The target is the putative HTH-type transcriptional regulator YfiR from Candidatus Thorarchaeota: MPKVVPEYKEKARRSIIESAAQVFAEKGYHKTKMDDIAEKLGVSKGAIYQYFKSKEQIFVEVIDFFMQFKKDEVMSIILSDNPMRIASAEFLEMKIDRALHTQSFGLDLFLEAARNESLRERMAEKYQKIYDEFIGHTEELKEKGVIKKDAEVGVVWRGIVALRDGLISSILLGVNVSDVIETWVKITNMLLKEVLVEVENK

The starting binder is an 84-residue, three-helix miniprotein: KKTRPEVMIEFARDMIEIIKKIKEPTWILLQDARSYVNYLERYVKKNPDNKELAEILEEFKKAFEEYEKRFQKSQEKMEKFIKQ

This is the structural model for those sequences.
Amino acid sequence: MPKVVPEYKEKARRSIIESAAQVFAEKGYHKTKMDDIAEKLGVSKGAIYQYFKSKEQIFVEVIDFFMQFKKDEVMSIILSDNPMRIASAEFLEMKIDRALHTQSFGLDLFLEAARNESLRERMAEKYQKIYDEFIGHTEELKEKGVIKKDAEVGVVWRGIVALRDGLISSILLGVNVSDVIETWVKITNMLLKEVLVEVENK
Amino acid sequence: KKTRPEVMIEFARDMIEIIKKIKEPTWILLQDARSYVNYLERYVKKNPDNKELAEILEEFKKAFEEYEKRFQKSQEKMEKFIKQ
């Protein structure tokens, strides 16, 4: 067996997670088998089992990776010269475009979590860690005067995330896109005004 | 107040910088970048008079093609690593 140092082992895990994400996006979680992931990566199923014990375990890590990526994206915008871009029509329009052109496995998560307590517990741990990291970053921003000191950042964050997911999902049910965009812009502007220290640099 | 093209340019420039600087290409970023390019391209087609937007779109397309090649090579490299 080739020797695998900690760094290379983590890179291998990440590559498996990335291949699985592609397969989940193409076939959906339910129809995906371990063989499909192995085939996508060009390795044996046995090689994958050295890193993961089940499709469920891989799915949890794929979702965690997605959640961390989304958190980092939001923090990058908040730290930029134009943090109000989160509340723009353009922000949601780009997210809608991705949702319509990439098979989403976010709905698969909700369906599987409703049916699988073990999955819910594993995801709850991942979600809590990401939330704690986000809150930690915002406390630093309060000290720098970017965010209001008594802002209820957690409440606003949960509200914005729920709004985004709900609005994007509603498009799949035929809700008018222009109404969705208008709702996003108006509500997120109201919410961000409660959190961000007003900056009028033009 | 920023106009729609100005906001779009800000998102495009951020994404171009990210995909040029990121050490390890990822599938998630590849999909985001592809979506941003497609979104911007559709807008430019409907608004051909904006020269700056058309220029950033071409820069973005070039950066995306380079990033896509890096991602493909990264996947091939990891395939060989895991097989060891």

The mostly helical site spans two regions of the target. One includes Tyr8, Lys11, Ser15 and Leu41. The other mixes nonpolar Phe65, Phe69, Phe91 and Met94 with charged Arg85, Glu90, Glu93, Asp97 and Arg98.

All structures here are computed, and each verdict rests on a predicted interface rather than a measured affinity. Substitutions are always in the binder, and each design is compared with the reference, the best design so far.

What follows from Met78 to Pro and Glu79 to Asp in helix 3? The pair is predicted to be neutral. Position 78 leaves target Lys11 and Ser15 for Leu41, while position 79 shifts from target Leu41 and Gly42 to Tyr8, so new contacts may offset lost ones.

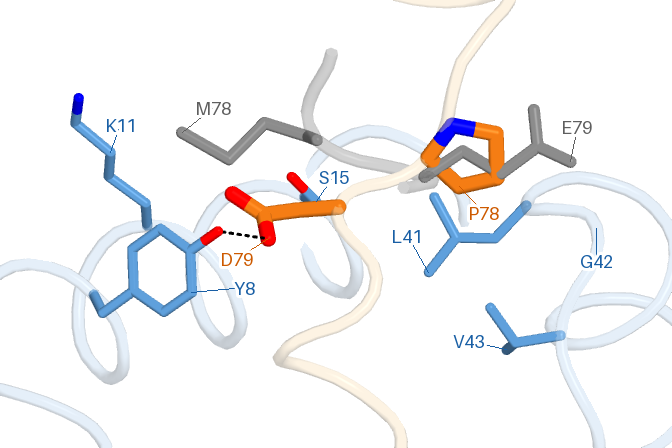
Met78 to Pro and Glu79 to Asp near target Tyr8 and Leu41, with old side chains gray, new ones orange and target residues blue. Here and below, any dashes link polar atoms that lie close in one sampled model; the text goes by what most predictions agree on, which may be fewer bonds.

How do the loop substitutions Lys2 to Glu and Glu24 to Met fare? They are predicted to be deleterious. Met24 packs against target Lys11 and Arg14, but binder Arg4 loses its salt bridge to target Glu93, perhaps outweighing that gain.

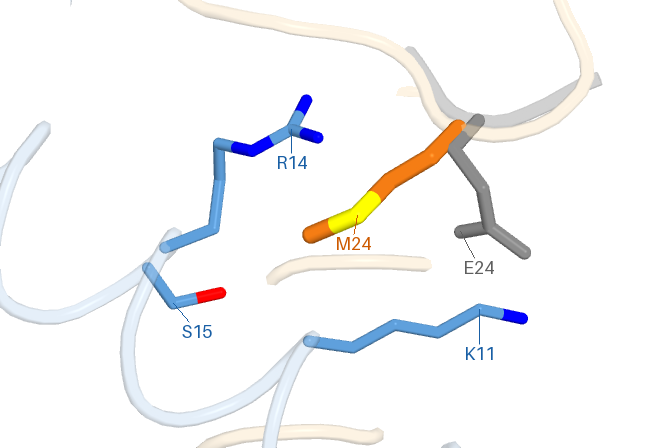
Glu24 to Met beside target Lys11 and Arg14.

What about Tyr39 to Asp, Phe81 to Leu and Gln84 to Tyr? The prediction is strongly deleterious. In helix 2, Tyr39 hydrogen-bonds to target Glu93 and packs on Met94; aspartate does neither and probably repels target Asp97. Leu81 still touches target Tyr8, and position 84 remains free.

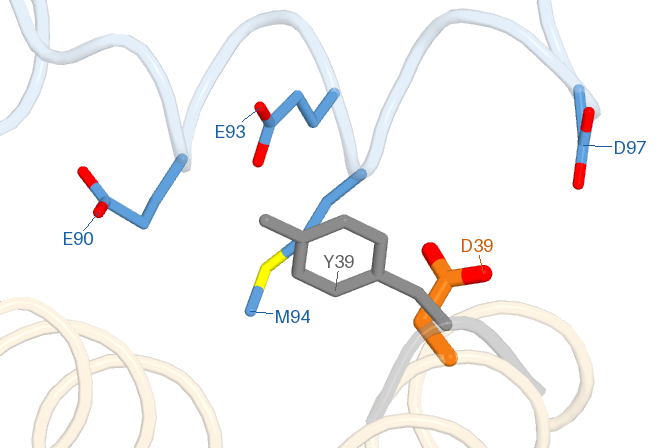
Tyr39 to Asp near target Glu93, Met94 and Asp97.

What happens with Glu10 to Asp, Phe11 to Val and Tyr39 to Phe? This design is predicted to be deleterious. In helix 1, the shorter Asp10 misses target Asn82 and Arg85, and Val11 cannot reach target Phe91 or Met94. Phe39 lacks the hydroxyl that bonds to target Glu93. Any of these losses could matter.

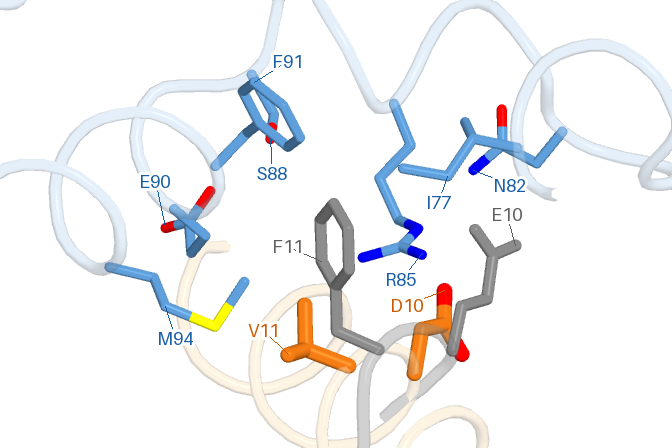
Phe11 to Val and Glu10 to Asp near target Asn82, Arg85 and Phe91.

Where do Tyr39 to Gln, Met78 to Thr and Gln84 to His lead? Their predicted effect is neutral. Thr78 only grazes the target, but Gln39 preserves the hydrogen bond to target Glu93, suggesting that this bond matters more than the ring.

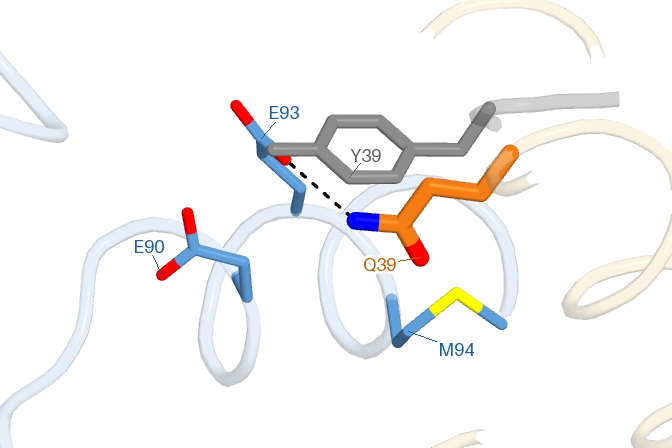
Tyr39 to Gln beside target Glu93 and Met94.

How do Val7 to Ala, Ser35 to Asp and Phe71 to Met compare? They are predicted to be strongly deleterious. In the reference, Val7 rests against target Glu90, Ser35 meets target Arg98, and Phe71 makes little contact. The new complex cannot be modelled reliably, so contacts cannot explain the result.

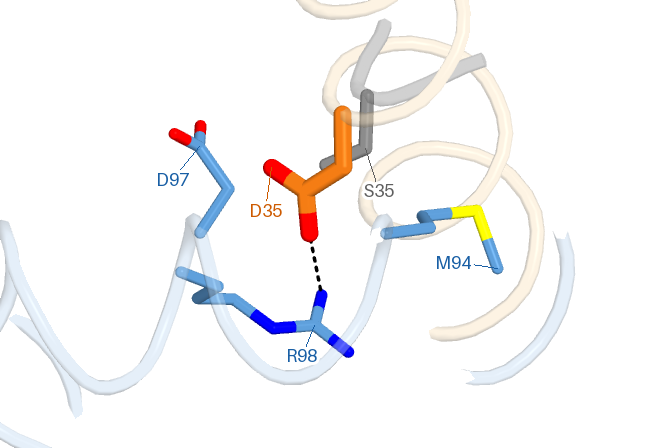
Ser35 to Asp near target Asp97 and Arg98.

What comes of Arg4 to Leu and Lys83 to Trp? A strongly deleterious effect is predicted. Leucine cannot form the helix 1 arginine's salt bridges to target Glu90 and Glu93, and Lys83 in helix 3 normally hydrogen-bonds to the target Gly42 backbone. The new placement is too uncertain to separate these effects.

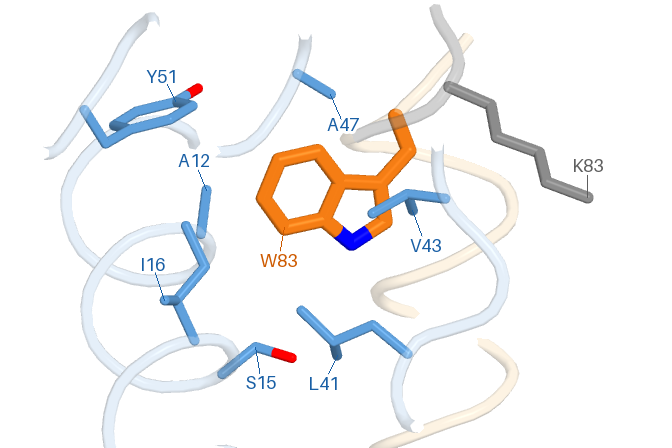
Lys83 to Trp near target Leu41 and Val43.

What do Glu10 to Phe, Phe11 to Gly and Tyr36 to Arg do? Together they are predicted to be strongly deleterious. Phe10 cannot pair with target Arg85, and Gly11 abandons target Phe91 and Met94. In helix 2, Arg36 gains a salt bridge to target Glu73 but approaches the like charge of target Arg98.

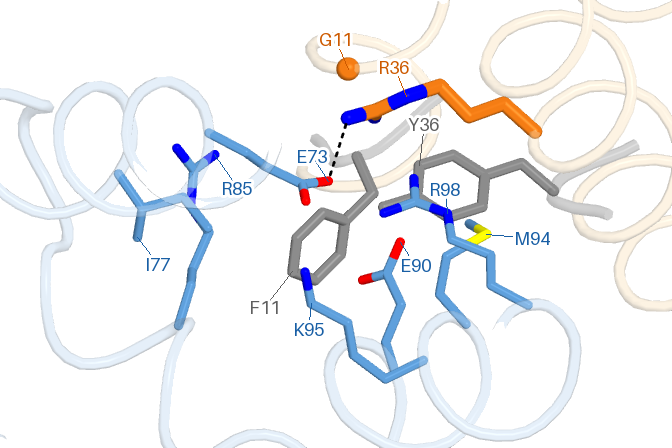
Tyr36 to Arg and Phe11 to Gly near target Glu73, Met94 and Arg98.

What about Ser35 to Ile and Phe81 to Tyr? The pair is predicted to be beneficial and becomes the reference. In helix 2, the larger Ile35 packs on target Asp97 as well as Arg98. In helix 3, Tyr81 adds a backbone hydrogen bond with target Tyr8 and packing on Lys11 and Ala12. Either could contribute through broader contact.

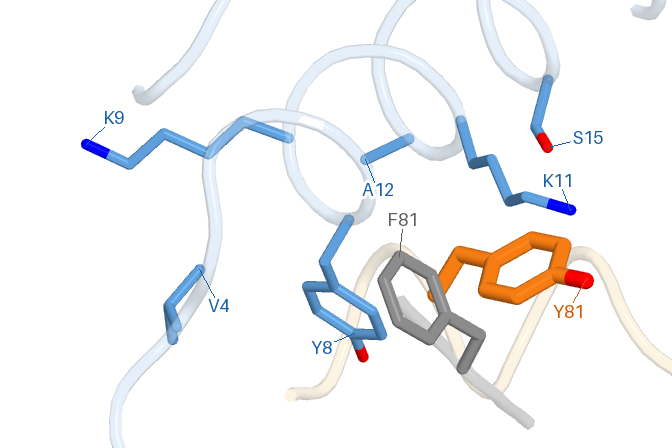
Phe81 to Tyr beside target Tyr8, Lys11 and Ala12.

How do Arg4 to Lys and Asp32 to Glu fare? They are predicted to be deleterious. Both keep their charges and partners, including the helix 2 salt bridge from position 32 to target Arg98. The contacts explain little, although binder Met8 and Ile35 lose some packing.

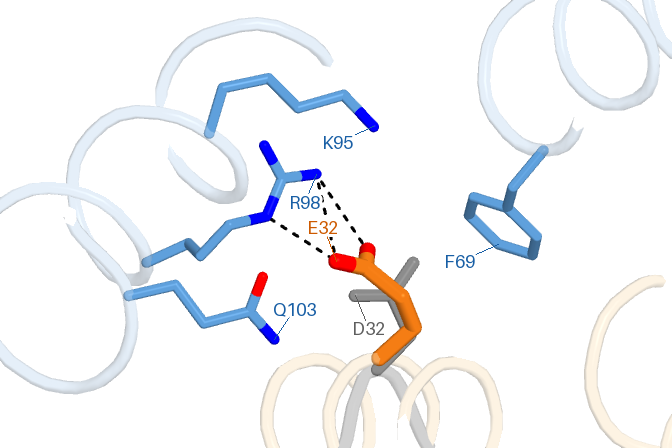
Asp32 to Glu near target Phe69 and Arg98.

What follows from Arg4 to Glu and Gln75 to Asn? The predicted effect is strongly deleterious. Glu4 replaces salt bridges to target Glu90 and Glu93 with likely repulsion from Glu90. Gln75 in helix 3 has only marginal contacts to lose, making charge reversal the likelier cause.

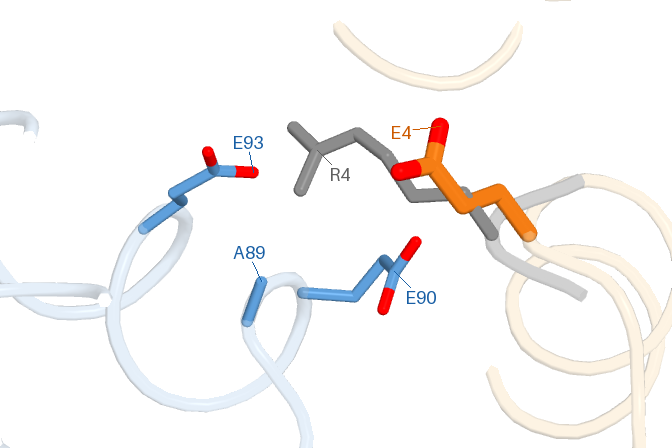
Arg4 to Glu beside target Glu90 and Glu93.

What happens with Phe11 to Met and Tyr36 to Phe? This combination is predicted to be deleterious. Phe36 still packs on target Met94, but Met11 loses target Phe91 and Met94. A flexible chain may fill this nonpolar patch less well than a ring.

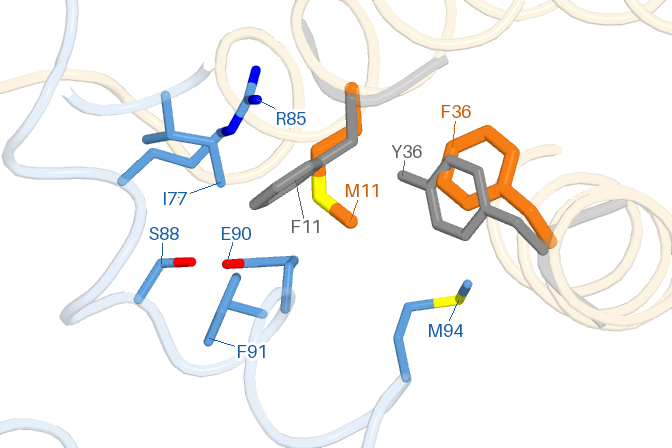
Phe11 to Met and Tyr36 to Phe near target Phe91 and Met94.

Where do Val7 to Leu, Glu24 to Arg and Asp32 to Glu lead? The prediction is strongly deleterious. Leu7 and Glu32 keep their main partners, while Arg24 gives up the reference's salt bridges to target Lys11 and Arg14 and faces Arg14's positive charge. Repulsion may contribute, but the cause is not isolated.

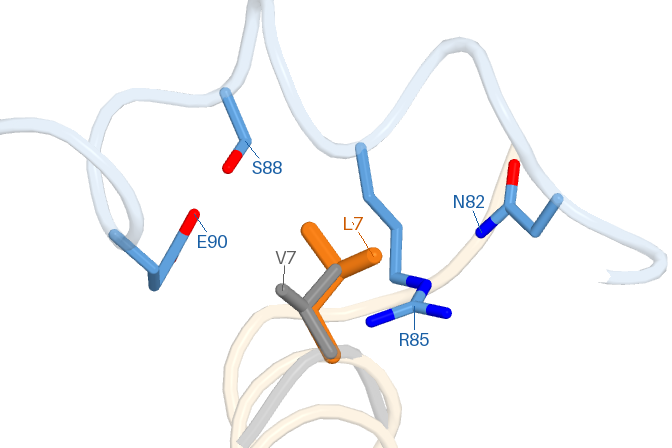
Val7 to Leu near target Arg85 and Glu90.

How do Phe11 to Leu, Glu24 to Asn and Tyr36 to Val compare? They are predicted to be deleterious. Leu11 retains phenylalanine's partners, but Asn24 forms no salt bridges and Val36 scarcely reaches target Met94. Binder Tyr39 also loses its hydrogen bond to target Glu93.

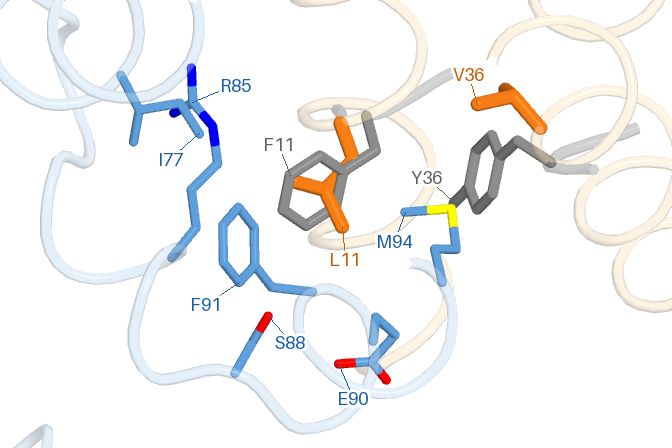
Phe11 to Leu and Tyr36 to Val near target Phe91 and Met94.

What comes of Glu24 to Lys, Glu79 to Lys and Lys80 to Tyr? A neutral effect is predicted. Lys79 packs on target Leu41, and Tyr80 makes no lasting contact. Lys24 loses both salt bridges and sits near target Arg14, so charge reversal here seems insufficient to explain the earlier Arg24 result.

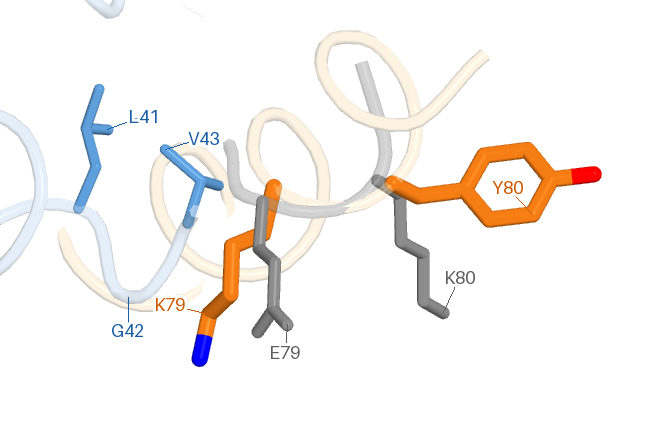
Glu79 to Lys and Lys80 to Tyr near target Leu41 and Val43.

What do Met8 to Lys and Phe11 to Lys do in helix 1? They are predicted to be strongly deleterious. Lys8 loses target Glu90, Lys11 touches only that glutamate, and binder Arg4 loses its salt bridge to it. Charged side chains probably suit the patch at target Phe91 and Met94 poorly.

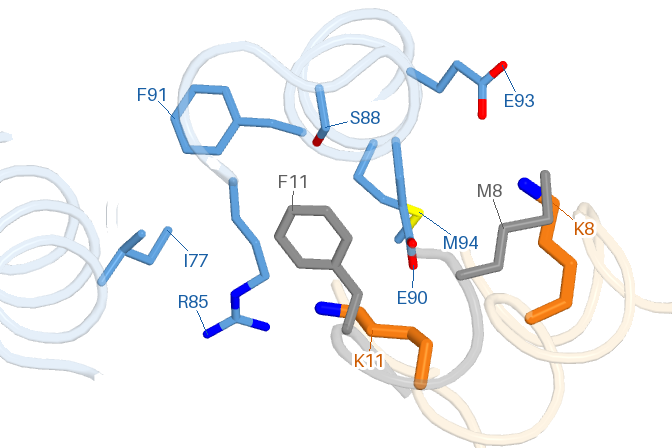
Phe11 to Lys and Met8 to Lys near target Glu90, Phe91 and Met94.

What about Phe11 to Tyr and Tyr81 to Asn? The pair is predicted to be deleterious. Tyr11 keeps most of its packing and hydrogen-bonds to the target Arg85 backbone. Asn81 bonds to target Ser15 but leaves Tyr8 and Ala12, so losing that ring may be the cost.

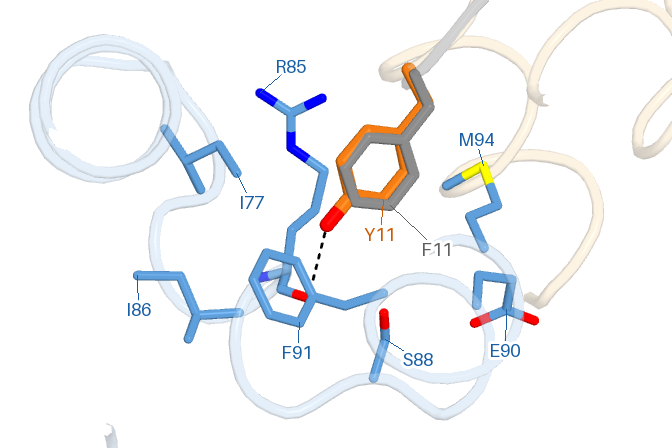
Phe11 to Tyr among target Ile77, Arg85 and Phe91.

How do Gln31 to Ser, Tyr36 to His and Glu79 to Ala fare? They are predicted to be beneficial, and all three are kept. Ser31 makes no stable contact, His36 stays against target Met94, and Ala79 packs on target Leu41. Binder Trp27, Ile35 and Gln75 gain contacts with target Glu18, Met94 and Ser15, respectively. Smaller side chains may let the helices settle, though none can be credited alone.

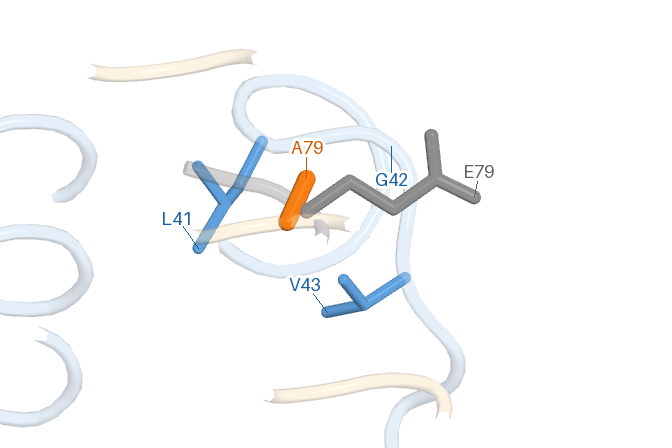
Glu79 to Ala beside target Leu41, Gly42 and Val43.

This last design, which also carries Ile35 and Tyr81, is the best overall, with a confidently modelled interface predicted to be far better than the starting one: KKTRPEVMIEFARDMIEIIKKIKEPTWILLSDARIHVNYLERYVKKNPDNKELAEILEEFKKAFEEYEKRFQKSQEKMAKYIKQ

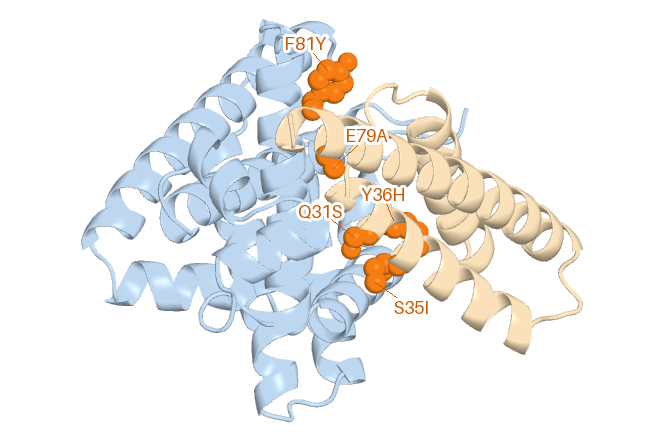
The final complex, with the target pale blue, the binder pale orange and substituted side chains as orange spheres.

The predictions favor a binder that combines nonpolar packing with matched charges, although grouped substitutions leave individual effects uncertain. Helix 1 does best with Arg4 facing target Glu90 and Glu93, Glu10 reaching target Asn82 and Arg85, and Phe11 against target Phe91 and Met94.

In helix 2, the favored features are Asp32 by target Arg98, nonpolar Ile35, a ring at 36 against target Met94, and a hydrogen-bond donor at 39 for target Glu93. Binder Trp27, Ile28 and Leu29 supply further packing but are never varied. In helix 3, the predictions favor an aromatic residue at 81 against target Tyr8, while positions 78 and 79 appear tolerant. They argue against acidic residues at 4 or 39, a shortened side chain at 10, and small or charged residues at 11.